# Substitutions in an antibody Fv against N-acetylglutamate synthase

The target was N-acetylglutamate synthase from Bacteroidota.

Target sequence: MINYNNKVFVPLSNSENGEVDLSMRFVYQQTGNIVTSTYSGGRIRAGHLIALVDEQGNLDMRYHQVNDKGEITTGICKSTPEQLPNGKIRMHEKWQWTSGDQSEGESLLEEL

Starting Fv, numbered sequentially along each chain: VH: EVQLVQSGAEVKKPGASVKVSCKASGYTFIGYFMHWVRQAPGQGLEWIGGIGPGRNSAIYRRKFQGRVTMTADTSTSTVYMELSSLRSEDTAVYYCARGRDKRLDYWGQGTLVTVSS VL: DVQVTQSPSSLSASVGDRVTITCRSSQSGSDWFDNPYVSWYLHKPGKAPQLLIYETSKRASGVPDRFSGSGSGTDFTLTISSLQPEDFATYYCMQSRFELPTFGQGTKVEIK

Predicted structure:
Amino acid sequence: MINYNNKVFVPLSNSENGEVDLSMRFVYQQTGNIVTSTYSGGRIRAGHLIALVDEQGNLDMRYHQVNDKGEITTGICKSTPEQLPNGKIRMHEKWQWTSGDQSEGESLLEEL
Amino acid sequence: EVQLVQSGAEVKKPGASVKVSCKASGYTFIGYFMHWVRQAPGQGLEWIGGIGPGRNSAIYRRKFQGRVTMTADTSTSTVYMELSSLRSEDTAVYYCARGRDKRLDYWGQGTLVTVSS
Amino acid sequence: DVQVTQSPSSLSASVGDRVTITCRSSQSGSDWFDNPYVSWYLHKPGKAPQLLIYETSKRASGVPDRFSGSGSGTDFTLTISSLQPEDFATYYCMQSRFELPTFGQGTKVEIK
């Protein structure tokens, strides 16, 4: 079972449809099957996520954040872990905005 | 204007290695994956792997795992693909291409690699 | 792993003909916001491939409006409404998930 507590994840590329760029760092905290993170960077002034972790380490996530225009944006995300040969984790994220145009996308994050 | 300029043609013997470069300009280099795709004579396009240059993080097609290494030099905005233990079936035109939102929108001019004894 | 299959493998057509190429993806839908997309490429010998269509139906910049894409789920179509002499080439569909492109085998369009 993957333990996300104190793991740091970073994006592998910029997101054109999202608000995230390579400057972002996501430090995860875990209590039981609950993962949280508070974050900022890119176009995000302040952000927070909460997720449920299943037996395979998949995250069922909700996020809300304030962008550089002062707007609150919200979304959902499903993250799936890939264990790399070096023991680090790569997260495969499928997301959809629940505010604005409700567009969807995907991202790759990797453990520092 | 996005440009991807690749190194010149290579002729190699079986068992050798080849390193092809792809120099990018006209966009934020570290923000997008760079992919490598090849076409052998009479064959279709075959994806080899890709690299996220901001973190030097590579993803390889399983077929090439162990024989391919991709690296990026952010100071020169250049991605390298090195393929080792060359065989005759590695003869192909190798392309770099920029990844963007589930598409490959800009392509290099191609580099012919010929593997012959 | 995603499998992508094109049909037909080749076809012969005359200038002015309407040409239709199909692409089938083995992608399994996993949730309500996971919409599969394909992109389409044109490739001529001695030249780099060229992006024609992305997100299933959006034309890339500079691509003539005789090229159109459609489809959903697992079945996708590229249509050339009136074939021009410069359109004789091999066409590829591609699906990418998490920076893992998979190309179809290609469809060669030849002059009759």
């Amino acid at each position: 079972m993957i333990n996300y507590n104190n793991k740091v994840f970073v994006p592998l590329s910029n997101s054109e449809n999202g608000e995230v760029d390579l400057s972002m760092r996501f430090v995860y905290q875990q209590t039981g099957n609950i993962v949280t993170s508070t974050y900022s960077g890119g176009r995000i002034r302040a952000g927070h996520l909460i997720a449920l972790v299943d037996e395979q380490g998949n995250l069922d996530m909700r996020y809300h954040q304030v962008n550089d225009k002062g707007e609150i944006t919200t979304g959902i995300c499903k993250s799936t872990p890939e264990q790399l040969p070096n023991g680090k984790i790569r997260m495969h994220e499928k997301w959809q905005w629940t505010s604005g145009d409700q567009s969807e996308g995907e991202s790759l994050l990797e453990e520092l | 204007e996005v440009q991807l300029v690749q190194s010149g043609a290579e002729v190699k013997k079986p068992g050798a290695s080849v390193k092809v470069s792809c120099k990018a300009s006209g966009y934020t280099f570290i923000g997008y994956f760079m992919h490598w795709v090849r076409q052998a004579p009479g064959q279709g396009l075959e994806w080899i792997g890709g690299i996220g240059p901001g973190r030097n993080s590579a993803i390889y097609r399983r077929k090439f795992q162990g024989r391919v290494t991709m690296t990026a030099d952010t100071s020169t905005s250049t991605v390298y693909m090195e393929l080792s233990s060359l065989r005759s079936e590695d003869t192909a035109v190798y392309y770099c291409a920029r990844g963007r939102d589930k598409r490959l929108d800009y392509w290099g001019q191609g580099t012919l690699v010929t593997v012959s004894s | 792993d995603v499998q992508v299959t094109q049909s037909p493998s080749s076809l012969s057509a005359s200038v002015g003909d309407r040409v239709t190429i199909t692409c089938r993806s083995s992608q399994s839908g996993s949730d309500w916001f996971d919409n599969p997309y394909v992109s389409w490429y044109l490739h001529k010998p001695g030249k780099a491939p060229q992006l024609l269509i992305y997100e299933t139906s959006k034309r890339a910049s500079g691509v003539p409006d005789r090229f159109s894409g459609s489809g959903s789920g697992t079945d996708f179509t590229l249509t050339i409404s009136s074939l021009q002499p410069e359109d004789f080439a091999t066409y590829y569909c591609m699906q990418s998930r998490f920076e893992l492109p998979t190309f179809g085998q290609g469809t060669k369009v030849e002059i009759k």

All structures and binding outcomes here were computed, and none was tested by experiment.

## Step 1: Heavy-chain Gly54Tyr

Heavy-chain Gly54Tyr raised the predicted affinity over that of the starting design. Glycine at this CDR-H2 position had made no steady contact, whereas tyrosine lay against the target's loop residue Leu22 and hydrogen-bonded to its backbone. A ring that offered both a nonpolar face and a hydroxyl probably outweighed losses elsewhere, including the hydrogen bond from heavy-chain Tyr32 to target Glu16. The substitution was kept.

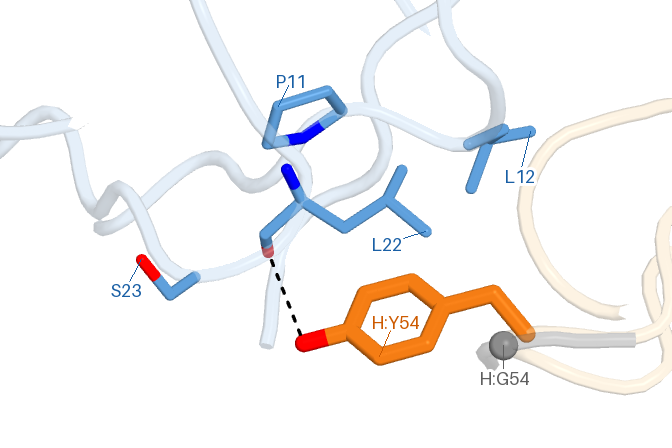
Heavy-chain Gly54Tyr, with the old residue in gray, the new one in orange, and target Pro11, Leu12, Leu22 and Ser23 in blue. The close-ups each come from a single predicted structure, whose polar contacts are dashed; the text counts only contacts that most of the models share.

## Step 2: Light-chain Tyr37Pro

According to the model, light-chain Tyr37Pro likely diminished binding relative to the best design so far. The CDR-L1 tyrosine had only grazed target Glu104, but proline lost even that contact, and light-chain Asn35 lost a hydrogen bond to the same glutamate. Proline restricts the backbone and may have distorted the loop. Tyrosine was retained.

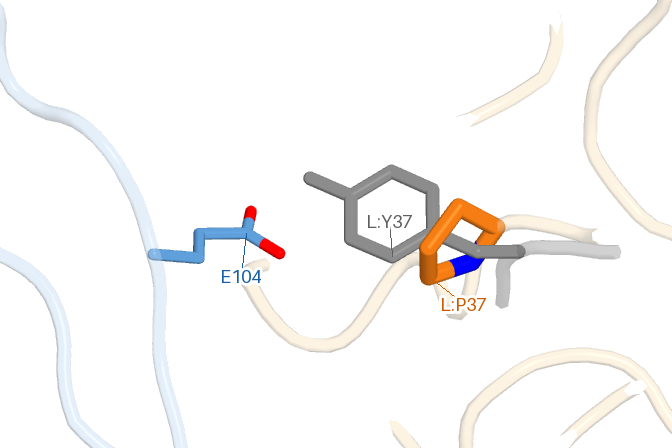
Light-chain Tyr37Pro beside target Glu104.

## Step 3: Light-chain Tyr37Arg and Leu100Lys

The binder bearing light-chain Tyr37Arg and Leu100Lys was predicted to engage the target more tightly than the best design so far. Arginine, like tyrosine, only brushed target Glu104, and position 100 in CDR-L3 made no steady contact before or after. Added positive charge may have suited this acidic part of the target, but the contacts did not explain the gain. Both substitutions were carried forward, though neither could be credited alone.

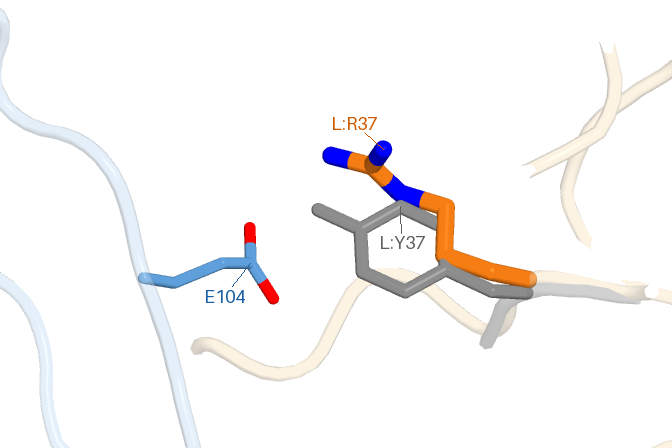
Light-chain Tyr37Arg beside target Glu104.

## Step 4: Light-chain Asp31Glu and Asp34Ile

With light-chain Asp31Glu and Asp34Ile, modelled recognition of the target was about the same as for the best design so far. In CDR-L1, Ile34 still rested against target Lys94 but gave up the aspartate's salt bridge. The longer Glu31 formed a bridge to that lysine, which Asp31 had scarcely reached, so the effects may have cancelled. Neither substitution was kept.

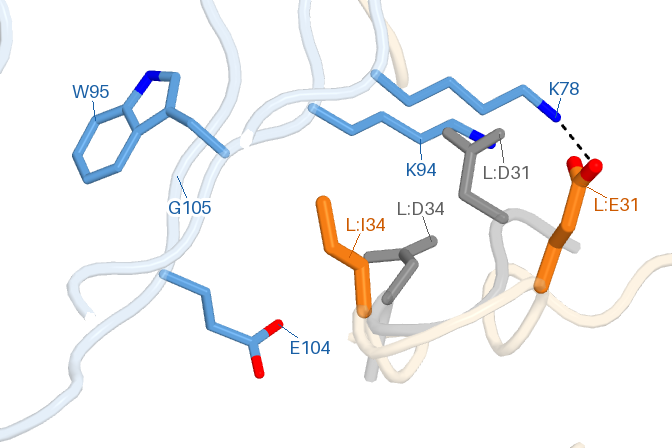
Light-chain Asp31Glu and Asp34Ile with target Lys78, Lys94, Trp95, Glu104 and Gly105.

## Step 5: Heavy-chain Ile59Glu

The affinity of the heavy-chain Ile59Glu variant was estimated to be far lower than that of the best design so far. This CDR-H2 isoleucine had lightly touched target Arg90 and Leu108. With glutamate, the binder could not be placed reliably, leaving no new contacts to interpret. Perhaps stripping water from a carboxylate near the leucine cost more than the arginine could repay. The substitution was discarded.

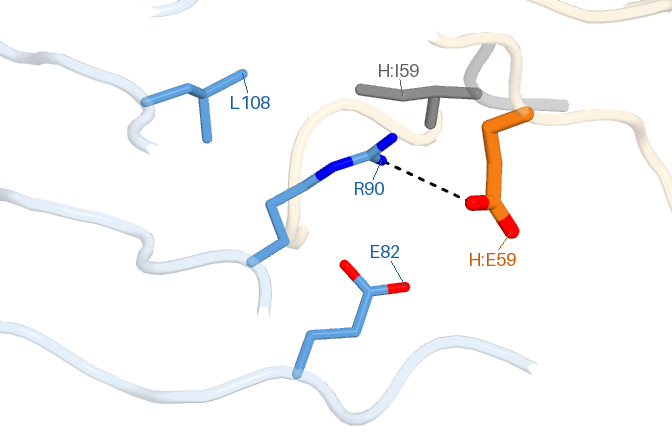
Heavy-chain Ile59Glu with target Glu82, Arg90 and Leu108.

## Step 6: Heavy-chain Gly31Ile and Phe33Ile

Together, heavy-chain Gly31Ile and Phe33Ile greatly reduced computed target engagement relative to the best design so far. In CDR-H1, Gly31 had made a backbone-to-backbone hydrogen bond with target Asn14, whereas Ile31 merely skimmed target Leu22. Phe33 had packed against target Leu12, Ser13 and Leu108, but Ile33 hardly reached the first two. Either loss could have been responsible, and both substitutions were dropped.

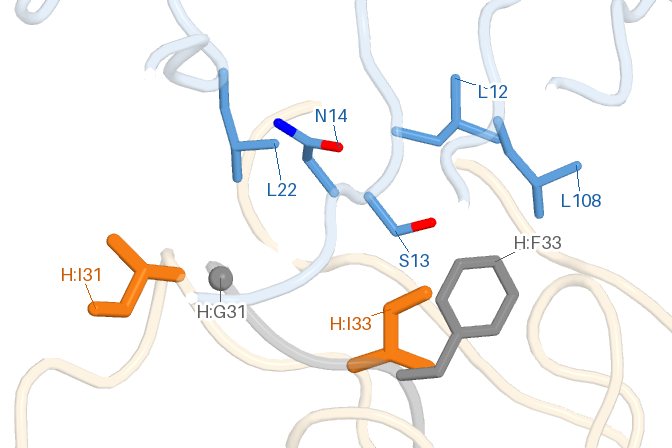
Heavy-chain Gly31Ile and Phe33Ile with target Leu12, Ser13, Asn14, Leu22 and Leu108.

## Step 7: Heavy-chain Ile30Leu

Heavy-chain Ile30Leu left predicted affinity about level with the best design so far. Packing against target Leu22 loosened to a glancing contact, suggesting that the exact shape of this nonpolar CDR-H1 side chain mattered little. Isoleucine stayed.

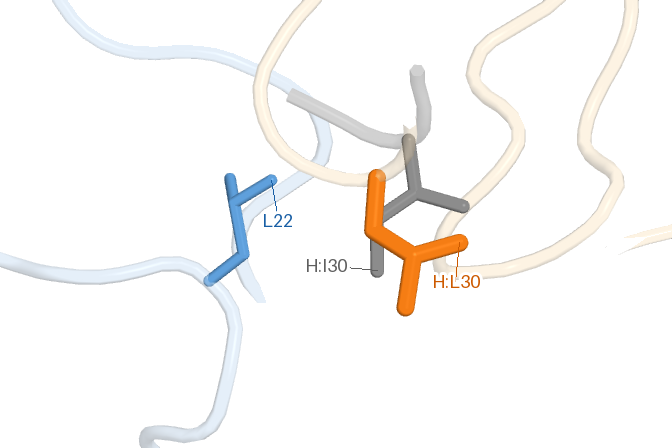
Heavy-chain Ile30Leu beside target Leu22.

## Step 8: Light-chain Phe98His

The model indicated that light-chain Phe98His likely weakened binding compared with the best design so far. The CDR-L3 phenylalanine had lain across the target's strand residues His92, Glu93, Lys94, Glu106 and Leu108. Histidine kept most of this packing and the backbone hydrogen bond to Glu106, but lost contact with Lys94, whose salt bridge to light-chain Asp34 also disappeared. The smaller, more polar ring probably covered this surface less well, and it was not adopted.

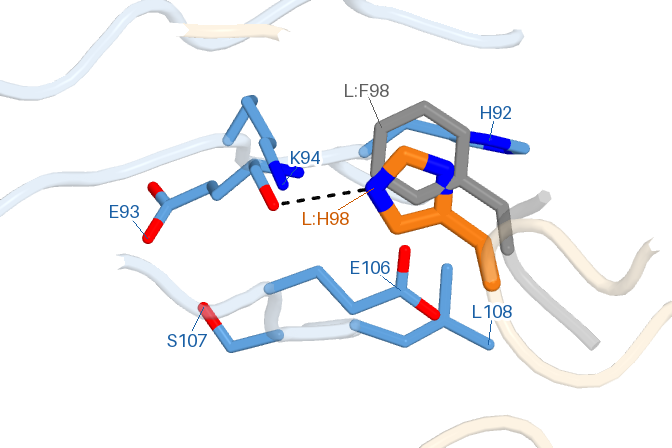
Light-chain Phe98His with target His92, Glu93, Lys94, Glu106, Ser107 and Leu108.

## Step 9: Heavy-chain Arg100Lys and light-chain Phe33Lys

The binder bearing heavy-chain Arg100Lys and light-chain Phe33Lys was expected to hold the target less tightly than the best design so far. In CDR-H3, the arginine's salt bridge with target Glu16 dwindled to a faint contact, although lysine preserved the charge. In CDR-L1, phenylalanine had covered target Ile76 to Lys78 and Lys94 to Gln96, while its replacement found no steady partner. The two effects could not be separated, and the pair was rejected.

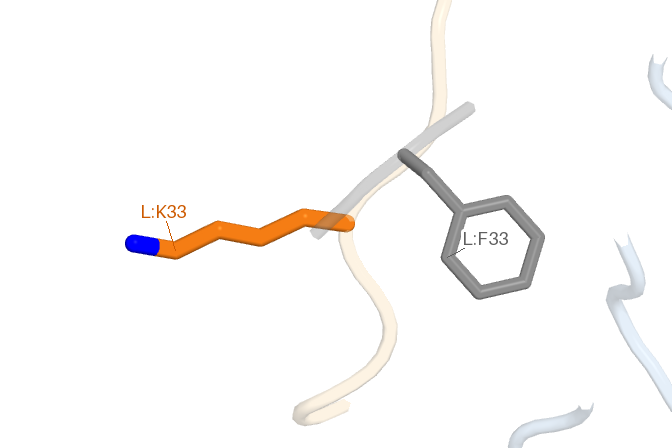
Light-chain Phe33Lys, with the old binder laid onto the new pose and no target residue close enough to draw.

## Step 10: Heavy-chain Phe33Tyr

In the heavy-chain Phe33Tyr variant, predicted recognition was poorer than in the best design so far. Tyrosine preserved the packing against target Leu12 and Ser13 but lost Leu108. Its hydroxyl may have been awkward to accommodate near these leucines. Phenylalanine was retained.

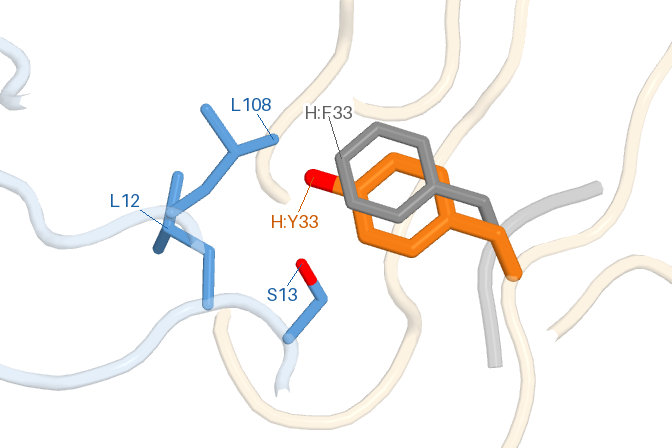
Heavy-chain Phe33Tyr with target Leu12, Ser13 and Leu108.

## Step 11: Light-chain Asp34Val and Pro36Ile

With light-chain Asp34Val and Pro36Ile, estimated affinity was close to that of the best design so far. Valine still lay against target Lys94, but it removed both the salt bridge to that lysine and a negative charge near target Glu104. The lost attraction and relieved repulsion may have balanced. Light-chain position 36 had no steady contact in either form. Neither substitution was kept.

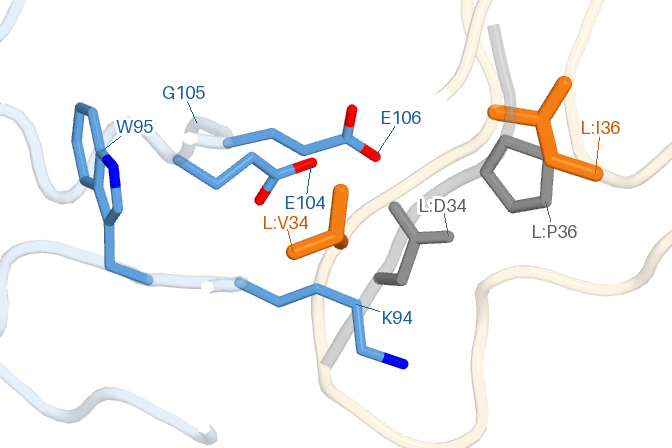
Light-chain Asp34Val and Pro36Ile with target Lys94, Trp95, Glu104, Gly105 and Glu106.

## Step 12: Heavy-chain Asp101Asn and light-chain Asp34Gly

The computed effect of heavy-chain Asp101Asn with light-chain Asp34Gly was a large drop in engagement from the best design so far. Despite their like charges, Asp101 in CDR-H3 had packed against target Glu16 and hydrogen-bonded to its backbone. The binder now shifted, and Asn101 only grazed target Gln102. Light-chain Gly34 lost hold of target Lys94, and its neighbor Asn35 parted from target Glu104. Neither substitution could be blamed alone, and both were discarded.

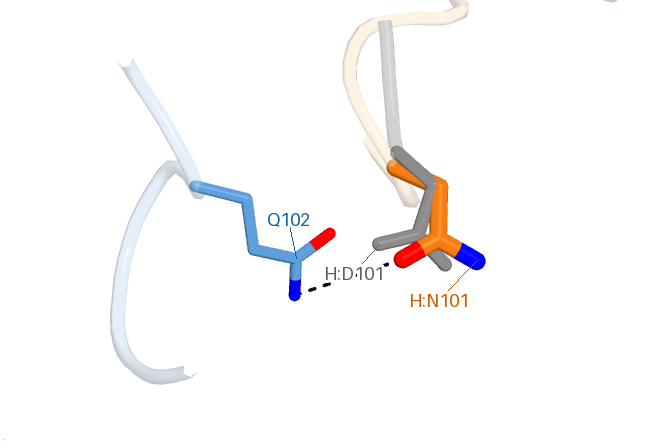
Heavy-chain Asp101Asn near target Gln102, with the old binder laid onto the new pose.

## Step 13: Heavy-chain Ile59Asp and light-chain Glu99Lys

Heavy-chain Ile59Asp with light-chain Glu99Lys put predicted affinity far below that of the best design so far. Ile59 had brushed target Arg90 and Leu108, and Glu99 in CDR-L3 had rested on that same leucine. The variant gave no trustworthy binding arrangement. Taken with step 5, this suggested that heavy-chain position 59 tolerated acids poorly, although the lysine might also have contributed. The pair was dropped.

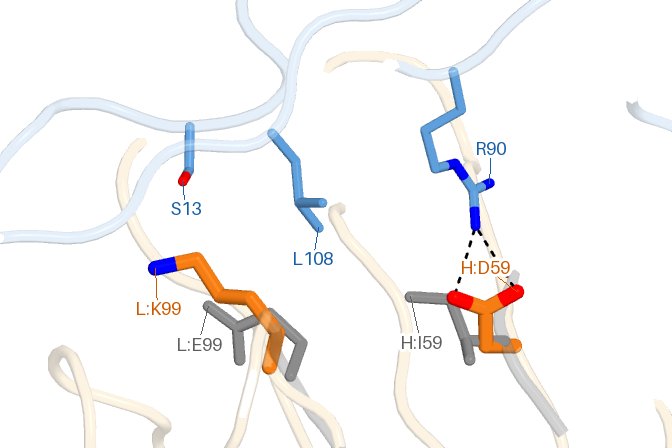
Heavy-chain Ile59Asp and light-chain Glu99Lys with target Ser13, Arg90 and Leu108.

## Step 14: Light-chain Asp34Val and Asn35Lys

By the model's account, light-chain Asp34Val with Asn35Lys likely enhanced binding over the best design so far. Valine gave up the salt bridge to target Lys94 but extended its packing from that residue to Glu104, Gly105 and Glu106. Of the asparagine's contacts with target Glu104, Lys35 kept only the backbone hydrogen bond. Elsewhere, light-chain Arg97 gained a salt bridge to target Glu106, while light-chain Phe98 lost its backbone hydrogen bond there.

A more positive CDR-L1 plausibly suited these glutamates. However, Asp34Val had brought no gain alongside Pro36Ile, so the credit belonged to the combination. Both substitutions were carried forward.

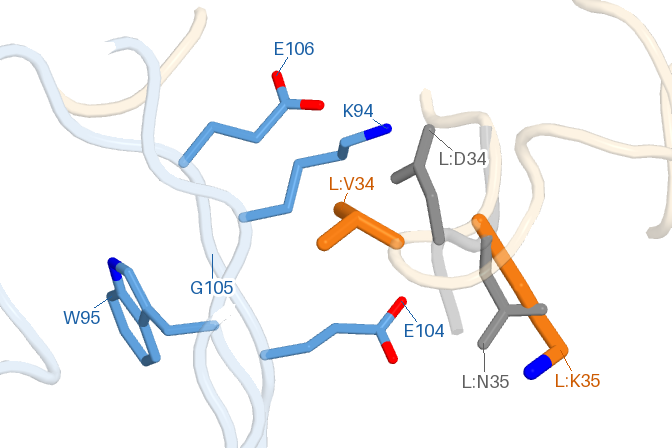
Light-chain Asp34Val and Asn35Lys with target Lys94, Trp95, Glu104, Gly105 and Glu106.

## Step 15: Heavy-chain Phe33Tyr and light-chain Arg37Met

The binder bearing heavy-chain Phe33Tyr and light-chain Arg37Met was predicted to engage less tightly than the best design so far. Arg37 had by now formed a salt bridge with target Glu104, and methionine made no steady contact. Tyr33 packed against target Leu12 and Ser13 as phenylalanine had. Because that substitution alone had been unfavorable in step 10, the lost bridge was not necessarily the cause. Neither was kept.

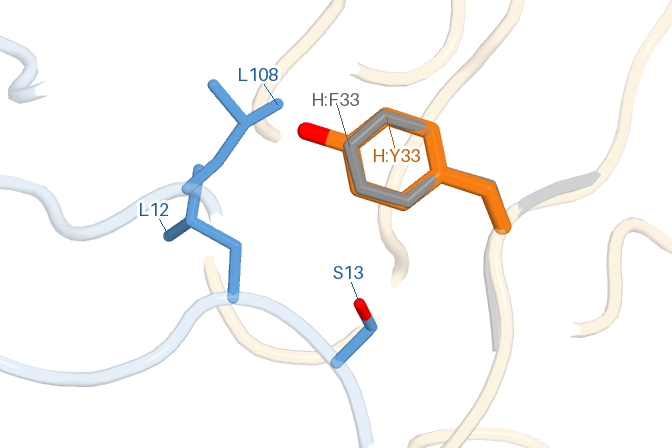
Heavy-chain Phe33Tyr with target Leu12, Ser13 and Leu108.

## The resulting design

The best design overall came from step 14 and carried heavy-chain Gly54Tyr with light-chain Asp34Val, Asn35Lys, Tyr37Arg and Leu100Lys. Its interface was modelled with confidence, and it was predicted to bind far better than the starting design.

Final sequence: VH: EVQLVQSGAEVKKPGASVKVSCKASGYTFIGYFMHWVRQAPGQGLEWIGGIGPYRNSAIYRRKFQGRVTMTADTSTSTVYMELSSLRSEDTAVYYCARGRDKRLDYWGQGTLVTVSS VL: DVQVTQSPSSLSASVGDRVTITCRSSQSGSDWFVKPRVSWYLHKPGKAPQLLIYETSKRASGVPDRFSGSGSGTDFTLTISSLQPEDFATYYCMQSRFEKPTFGQGTKVEIK

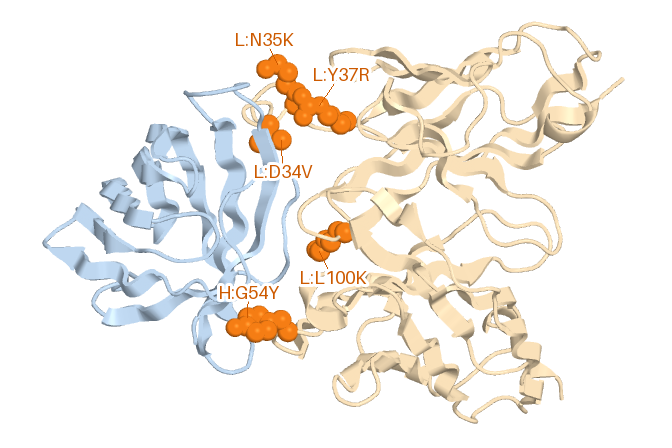
The final complex, with the target in pale blue, the binder in pale orange and the substituted side chains as orange spheres.

## What this target wants from a binder

The predictions favored aromatic side chains at the main packing sites: heavy-chain Tyr54 against target Leu22, heavy-chain Phe33 against target Leu12 and Ser13, and light-chain Phe98 across the strands. Light-chain Phe33 probably played a similar role. Even close aromatic substitutes were disfavored at heavy-chain 33 and light-chain 98.

Near target Glu104 and Glu106, they favored a small nonpolar residue at light-chain 34 with basic residues at 35 and 37. Along the target loop bearing Asn14 and Glu16, they favored keeping the hydrogen bonds of heavy-chain Gly31 and Asp101 and the salt bridge of heavy-chain Arg100. Both preferences rested on paired substitutions.

The predictions argued against proline at light-chain 37 and, more strongly, against an acid at heavy-chain 59, even though the original residues had made only light contact with the target.